# Mutating a minibinder against glutathione S-transferase

The target is a bacterial glutathione S-transferase.

Target sequence: MITLYTWTTPNGRKPTILLEELSIPYRIEAVNIGEGQQFTPEFLAISPNNKIPAIVDEDAEGGALPLFESAAILIYLAEKHQRFLAPSGPARYKALEWLSWQIGGLGPMLGQLGYFERAEEKSEQALKRFREEAERLLNVMEKQLSTLPYLAGGEYTIADIAAYPWVRAAEERLKGALGTQIETSPALQRWLTLVGERPAVQRGMALPKV

Starting minibinder sequence: SSKDKLTDAQMFALEFDGNPTHLSPSQMLNILKKLKEKYGDKYTIEGFREILEQLPQFSQEEIEEMLKALQ

Here is the predicted structure of the unmutated complex.
């Protein structure tokens, strides 16, 4: 049995999407980060970094396995169930490089931009820095998708699953800083539709129910 | 009150940082009071101290004031 500890956030929706795509049994434990539930002793035992998402897999090799970090969770589940990440070869490392790009670049830069855009006291230096990097990263993604159906190549992978919630959040919540960049990026829009039409993505993006 | 609740900016950042590094002492105290109300006997004052001491934005004086208010 897999228990997913998560919330209604872009990082929290990466594993809900993958678990829905895998069509395997799992439980969701909602961790209300707005109420500090990430600081409970039970959660800290699973996620010492006090962040969602996290899982416990009772059926892991060697016994119960707690994992935190969204990318580690995605890799673990994809490998265990042999879907959405190639088991070997160049296609595997193309998915891993774009996954790493998402967690090291796209997600953090969009997150920082969103914070400084909403701050009561504006820091123009911070806004300029994070807006320009966010725009650059979205242009990198647009160019990649202009010749490929999915982020890492011809097949839908955990790289798409990691990126999708963040691009949707940016489109919905970062219009002030990014203007119409995402809306006027034809490859990004095609990809948002292509990934977003998947029933598992629609279900995963609606979870947890709170 | 609105002073004790997280702003939209703070909620956005929590998805990303996973902890309340940008919260005021009053916002953090409100969170800890809710944890104490919900989880009661699972939290000691020392447990709350451990949480607060991991956060770089609070001085020892602010930590002691919050702990006093939680007793």
């Amino acid at each position: 049995m897999i228990t997913l500890y998560t919330w209604t956030t872009p990082n929290g929706r990466k594993p809900t999407i993958l678990l829905e795509e895998l069509s395997i049994p799992y439980r969701i434990e909602a961790v209300n980060i707005g109420e500090g539930q990430q600081f409970t002793p039970e959660f800290l035992a699973i996620s010492p970094n006090n962040k969602i998402p996290a899982i416990v897999d009772e059926d892991a090799e060697g016994g119960a396995l707690p994992l935190f970090e969204s990318a580690a969770i995605l890799i673990y589940l994809a490998e265990k169930h042999q879907r959405f990440l190639a088991p070997s070869g160049p296609a595997r490392y193309k998915a891993l490089e774009w996954l790493s790009w998402q967690i090291g670049g796209l997600g953090p830069m969009l997150g920082q931009l969103g914070y400084f855009e909403r701050a009561e006291e504006k820091s123009e230096q911070a806004l300029k820095r994070f807006r320009e990097e966010a725009e650059r990263l979205l242009n990198v993604m647009e160019k990649q998708l202009s010749t490929l159906p999915y982020l890492a190549g011809g097949e839908y992978t955990i790289a798409d699953i990691a990126a999708y919630p963040w691009v949707r959040a940016a489109e919905e919540r970062l219009k002030g800083a990014l203007g119409t960049q995402i809306e006027t990026s034809p490859a990004l829009q095609r990809w948002l539709t292509l990934v977003g039409e998947r029933p598992a993505v629609q279900r995963g993006m609606a979870l947890p129910k709170v | 009150s609105s002073k004790d609740k997280l702003t939209d900016a703070q909620m956005f950042a929590l998805e990303f940082d996973g902890n309340p590094t940008h919260l005021s002492p009053s916002q953090m105290l409100n969170i800890l009071k809710k944890l104490k109300e919900k989880y009661g006997d699972k939290y000691t004052i020392e447990g709350f101290r451990e949480i607060l001491e991991q956060l770089p934005q609070f001085s020892q004086e602010e930590i002691e004031e919050m702990l006093k208010a939680l007793q």

All structures and outcomes here come from computational predictions of the binding interface, not from measurements.

## 1. Q54M

With Q54M, the modelled interaction is essentially unchanged, so the starting design remains the incumbent, the best design so far. Binder Q54, in helix 3, only grazes target N50, and methionine finds no steady partner. A hydrophobic side chain seems to offer little at this edge of the interface, although binder E15 picks up contact with target I33.

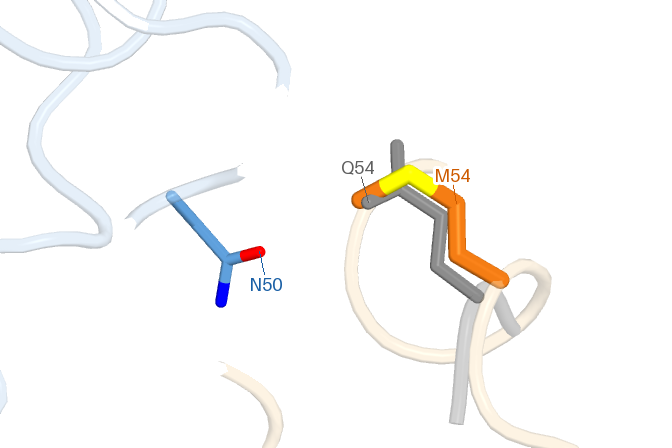
Q54M beside target N50, with the old side chain in gray, the new one in orange and target residues in blue. Here and below, any dashes link polar atoms that lie close in one sampled model; the description keeps to bonds found in a majority of the models.

## 2. F16W + I31V + Y39R

F16W + I31V + Y39R is a poorer predicted binder and is dropped. In the incumbent, F16 in helix 1 rests on target G111, while in helix 2, I31 skims target E35 and G36, and Y39 lies against target T40. The candidate cannot be placed reliably on the target. Tryptophan may be too bulky, but any of the mutations could be responsible.

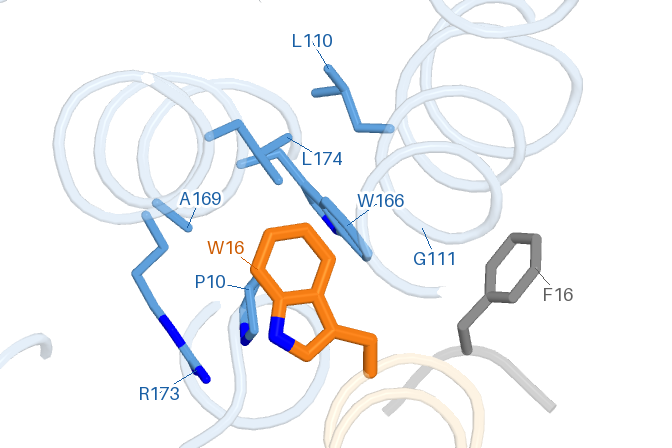
F16W among target L110, G111, W166, A169 and L174.

## 3. D17W + K42R + Q54T

The modelled interaction gets weaker with D17W + K42R + Q54T, and the incumbent stays. Binder D17 in helix 1 and Q54 make only glancing contacts, whereas loop residue K42 forms a salt bridge with target E42. Arginine keeps that positive charge, which makes the large tryptophan a plausible suspect, but there is no trustworthy arrangement of the complex to confirm it.

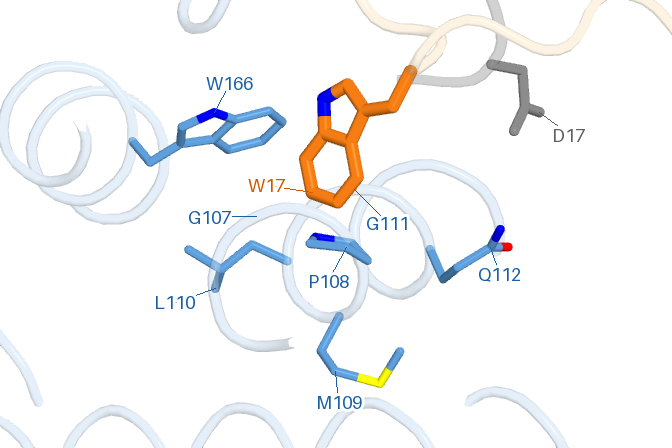
D17W laid onto the earlier design's pose, near target G111, Q112 and W166.

## 4. F16S + I51W

F16S + I51W leaves predicted binding about level and is not carried forward. Binder S16 gives up the ring's packing on target G111, but touches target W166 and hydrogen-bonds through its backbone to target N11. In helix 3, binder W51 meets target F39, as isoleucine did. Either both mutations are tolerated, or one offsets the other.

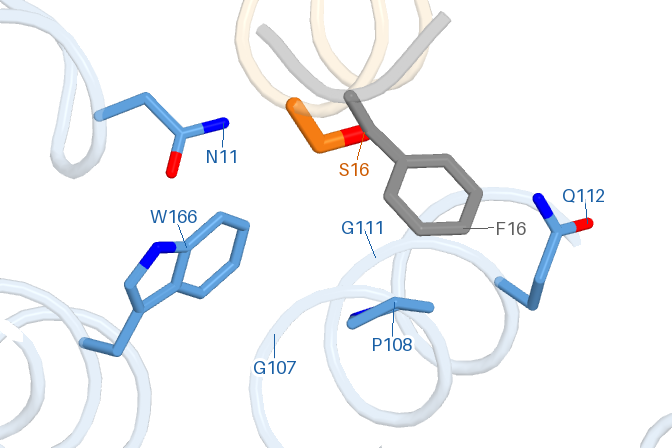
F16S with target N11, G111, Q112 and W166.

## 5. E15L + I31Q + I51H

E15L + I31Q + I51H makes a poorer predicted binder than the incumbent. Leucine removes the helix 1 charge that pairs with target R173, histidine puts a more polar group where binder I51 meets target F39, and glutamine replaces the marginal I31. Either of the first two could be costly, but the candidate's placement is too uncertain to tell.

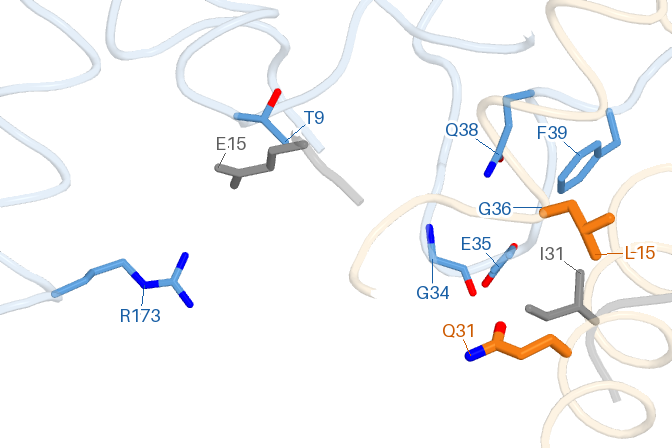
E15L and I31Q laid onto the earlier design's pose, with target E35, G36 and R173.

## 6. A9Y + F12E + E15I

With A9Y + F12E + E15I, all in helix 1, the modelled interaction gets weaker. In the incumbent, which stays, A9 sits against target Y115 and R118, F12 spreads across target G111, G114, R118, R173 and L174, and E15 pairs with target R173. The candidate adds bulk, swaps a ring for a charge and removes a salt-bridging group all at once. No dependable pose emerges, so the cause stays open.

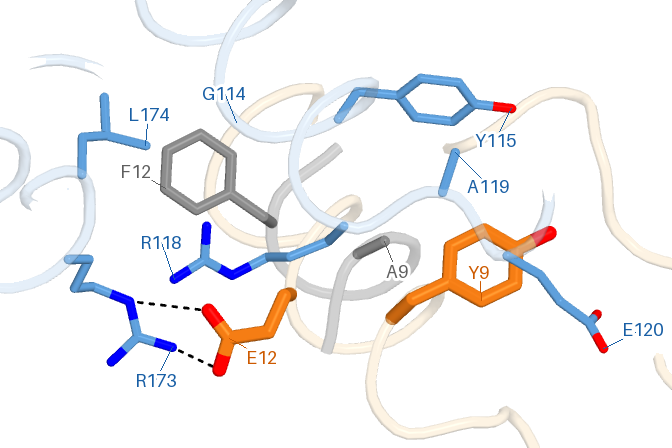
F12E and A9Y near target G114, Y115, R118, R173 and L174.

## 7. Y43F + G47Y

Y43F + G47Y is a better predicted binder and becomes the incumbent. Binder Y43, in a loop, hydrogen-bonds to the backbone of target F39 and T40. Phenylalanine loses those bonds but packs against target F39, T40 and P41. In helix 3, where glycine had no lasting contact, binder Y47 now bonds to the backbone of target F39 and covers target P41 and L44. The pair seems to relocate a hydrogen-bonding hydroxyl while widening the packed surface, though neither mutation is tested alone.

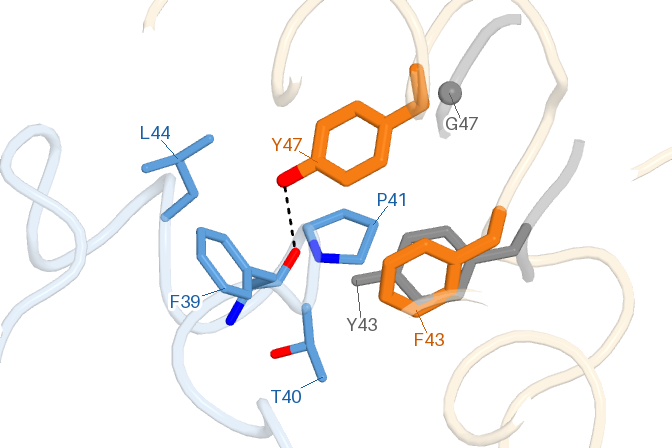
Y43F and G47Y with target F39, T40, P41 and L44.

## 8. F12E + E15Q + L55M

The modelled interaction gets stronger with F12E + E15Q + L55M, and all three are carried forward. Binder E12 trades the ring's broad packing for a hydrogen bond from its backbone to target R173. Binder Q15 loses the salt bridge to that arginine, while loop residue M55 reaches target F39, which leucine did not. Binder F16 also shifts from target P10 toward G111 and L174.

The credit cannot be divided, but F12E also appeared in candidate 6, so the same mutation can belong to opposite outcomes in different company.

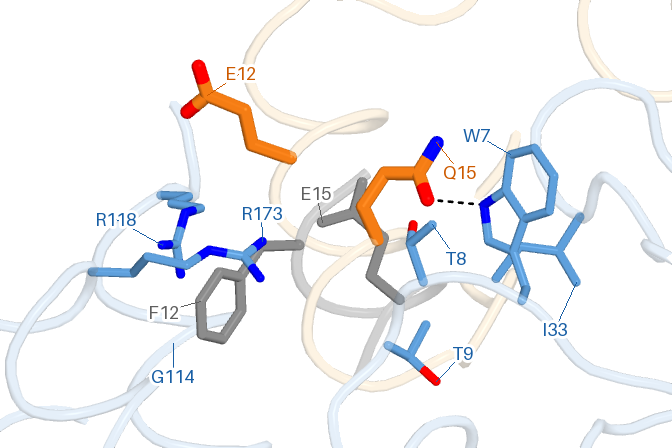
F12E and E15Q with target T8, T9, R118 and R173.

## 9. E12K + L14V + I31V

E12K + L14V + I31V is a far poorer predicted binder and is discarded. Binder K12 loses the bond to target R173 and only brushes target R118, and a positive charge near these arginines is plausibly repelled. Binder V14, in helix 1, still meets target I33 with a shorter side chain, and V31 stays peripheral. Distant contacts slip too, including binder Y47 on target L44.

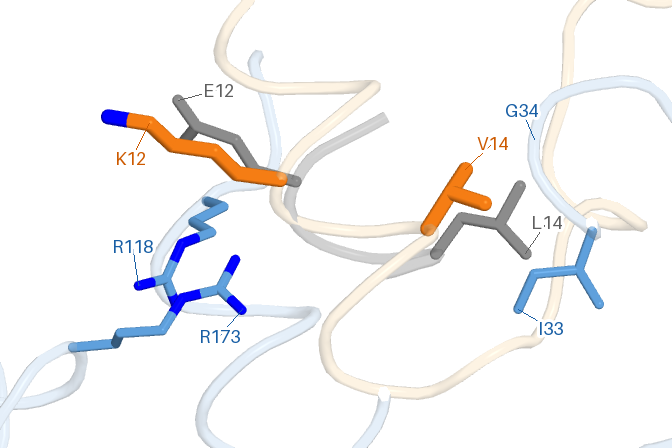
L14V and E12K with target I33, G34, R118 and R173.

## 10. A9D + L14N

A9D + L14N weakens the modelled interaction, so the incumbent holds. Binder A9 and L14 pack against target R118 and I33 respectively, but their replacements hardly reach these partners. Binder Y47 again loses target L44. Polar asparagine seems a poor match for a hydrophobic isoleucine, although this candidate alone cannot separate the mutations.

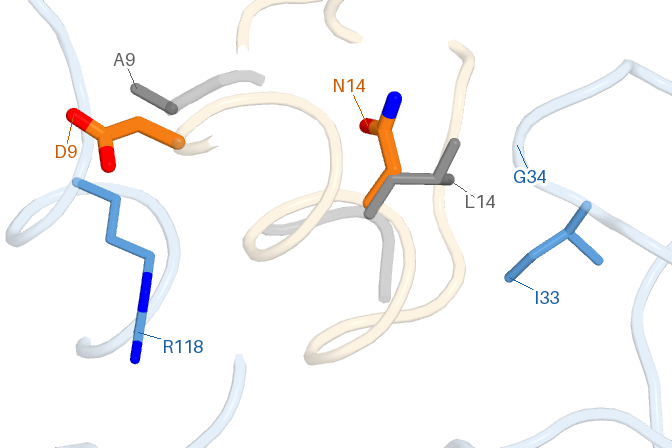
L14N and A9D with target I33, G34 and R118.

## 11. A9D

A9D alone makes no appreciable difference to predicted binding and is not kept. Binder D9 lies against target R118 as alanine did, forming no salt bridge despite the opposite charges. Because aspartate is tolerated by itself, the decline in candidate 10 probably comes from L14N, alone or in combination with it.

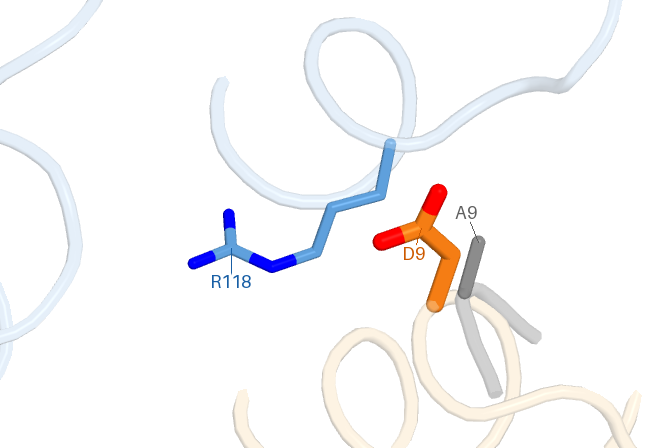
A9D beside target R118.

## 12. Y39N + K42M

Y39N + K42M gives a poorer predicted binder than the incumbent. Binder N39 no longer holds against target T40. Binder M42 keeps contact with target P41 but, being uncharged, loses the salt bridge to target E42. Binder F43 also leaves target F39. A new salt bridge from binder K38 to target E35 apparently does not make up for these losses.

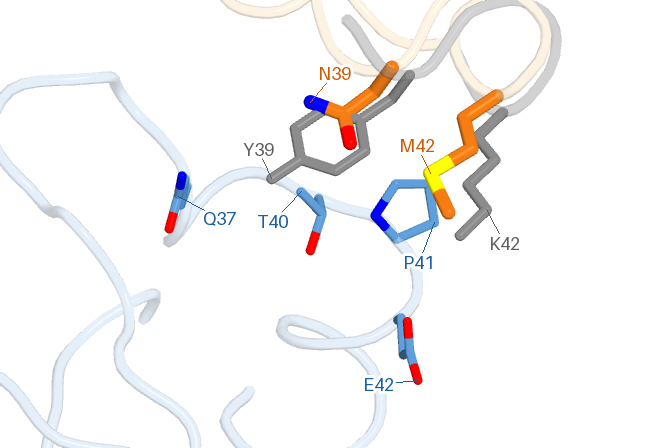
K42M and Y39N with target Q37, T40, P41 and E42.

## 13. N19D + K38L

With N19D + K38L, the modelled interaction gets weaker, and neither is retained. Binder N19, in a loop, lightly touches target K51, and K38, in helix 2, skims target E35 and Q37. Neither replacement makes a lasting contact, so the new aspartate does not pair with the nearby lysine. Such faint contact changes do not explain the result well.

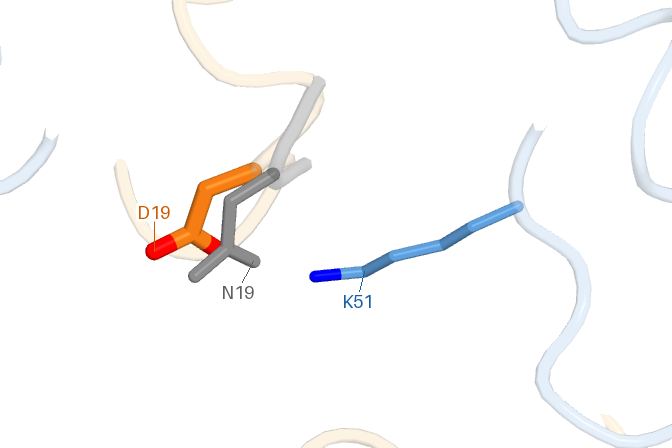
N19D beside target K51.

## 14. A13Q

A13Q is a better predicted binder and takes over as incumbent. Binder A13, in helix 1, simply rests on target Y115. Glutamine extends that packing to target G114 and hydrogen-bonds to target R118 and to the backbone of target G111 and Y115. Elsewhere, binder H22 gains a hydrogen bond to target Y115, and binder D17 meets target W166. Here a single mutation earns the credit, probably because its amide reaches polar groups that a methyl cannot engage.

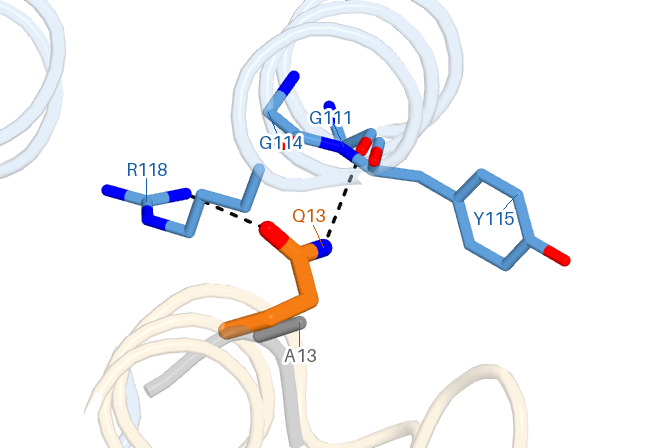
A13Q with target G111, G114, Y115 and R118.

## 15. M11L + L14E

M11L + L14E weakens the modelled interaction and is set aside. In helix 1, binder L11 loses methionine's slight contact with target G34. Binder E14 still lies on target I33 and even hydrogen-bonds to the backbone of target G34, but binder H22 lets go of target Y115. That loss, or the cost of placing a charge against a hydrophobic side chain, may outweigh the new bond.

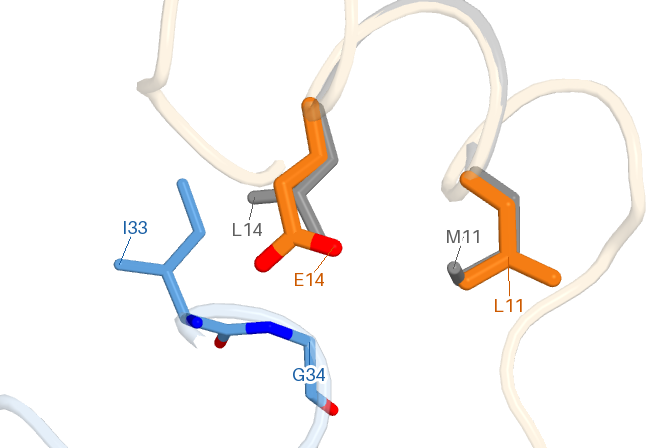
L14E and M11L with target I33 and G34.

## 16. D17P + Y47I + I51Q

D17P + Y47I + I51Q is a much poorer predicted binder than the incumbent. No reliable complex is predicted, but each mutation has a plausible cost. Proline can distort helix 1 where binder D17 meets target G111 and W166. Isoleucine lacks the hydroxyl with which binder Y47 bonds to the backbone of target F39, and glutamine replaces a hydrophobic partner of that same residue.

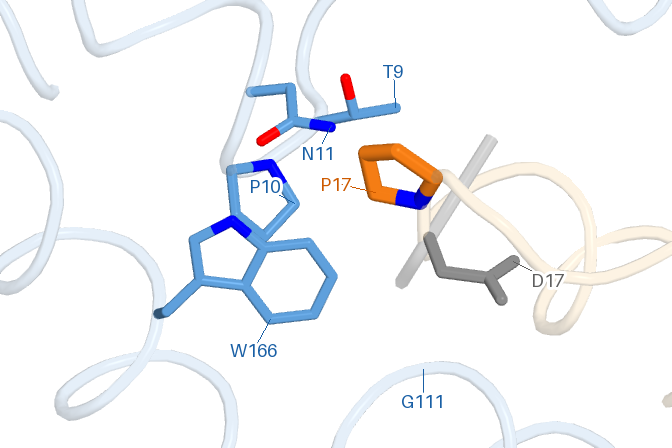
D17P near target T9, P10, N11, G111 and W166.

## 17. L35I + K38I + K42A

The modelled interaction gets far weaker with L35I + K38I + K42A, leaving the incumbent in place. In helix 2, binder I35 preserves packing on target G36 and F39, while I38 has no steady partner. Binder A42 loses both target P41 and the salt bridge to target E42, and binder F43 comes away from target F39. The resemblance to candidate 12 suggests that K42 matters, although it is never mutated alone.

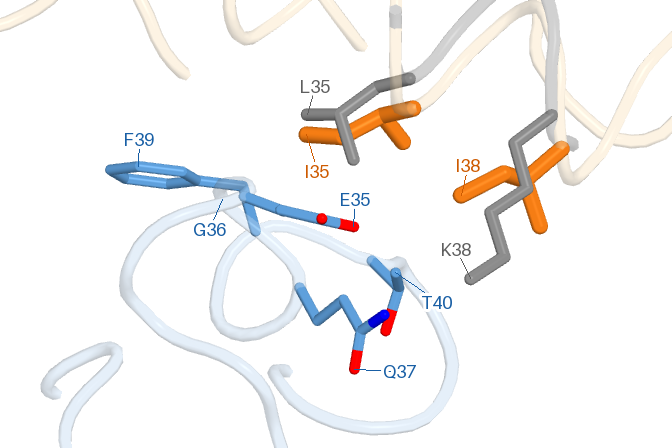
L35I and K38I with target E35, G36, Q37 and F39.

## 18. A9S + Q13G + Q15E

A9S + Q13G + Q15E is a poorer predicted binder and is not adopted. Glycine removes the hydrogen bonds and packing of binder Q13 and may loosen the helix. Binder E15 loses the bond that Q15 makes to target T8 in the incumbent, without recovering its old salt bridge. Binder S9, D17 and N19 all gain polar contacts with target R118, but these apparently cannot compensate, and binder H22 and N19 lose their bonds to target Y115 and K51 respectively.

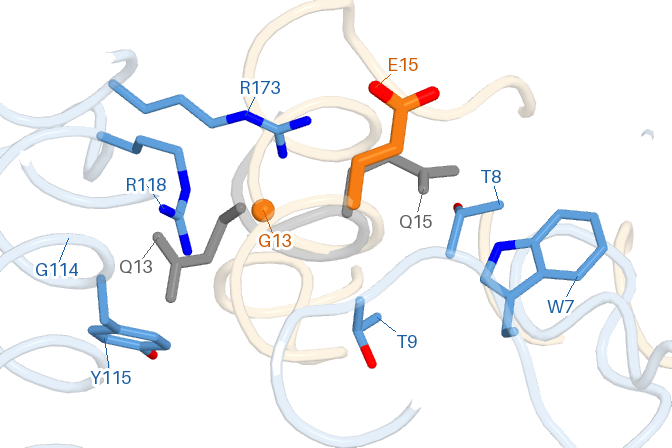
Q15E and Q13G with target T8, G114, Y115, R118 and R173.

## The resulting design

The best design is candidate 14, a far better predicted binder than the start. It carries F12E + A13Q + E15Q + Y43F + G47Y + L55M.

Final sequence: SSKDKLTDAQMEQLQFDGNPTHLSPSQMLNILKKLKEKYGDKFTIEYFREILEQMPQFSQEEIEEMLKALQ

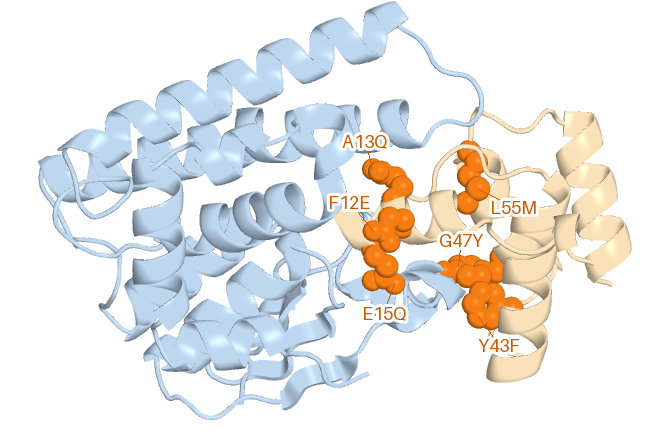
The whole final complex, with the target in pale blue, the binder in pale orange and side chains that differ from the start as orange spheres.

## What this target wants from a binder

Around target F39, the predictions favor hydrophobic and aromatic side chains. Binder L35, F43, I51 and M55 all pack on that residue, while Y47 bonds to its backbone and covers target P41 and L44. Beside them, binder Y39 rests on target T40, and a positive K42 pairs with target E42.

Along binder helix 1, the predictions favor a mixture of packing and polar contacts. Glutamine at 13, bonding to target G111, Y115 and R118, is the best-supported single choice. Leucine at 14 suits target I33, and phenylalanine at 16 fits among target L110, W166, A169 and L174, although serine is tolerated in one earlier pairing. In the final model, binder E12 forms a salt bridge with target R173 and Q15 bonds to target T8, while loop residues N19 and H22 bond to target K51 and Y115.

The predictions disfavor candidates with lysine at binder position 12, glycine at 13, smaller or polar residues at 14, tryptophan at 16, tryptophan or proline at 17, an uncharged residue at 42, or polar residues at 51. These warnings all come from combined mutations, so each marks a likely risk rather than an isolated effect.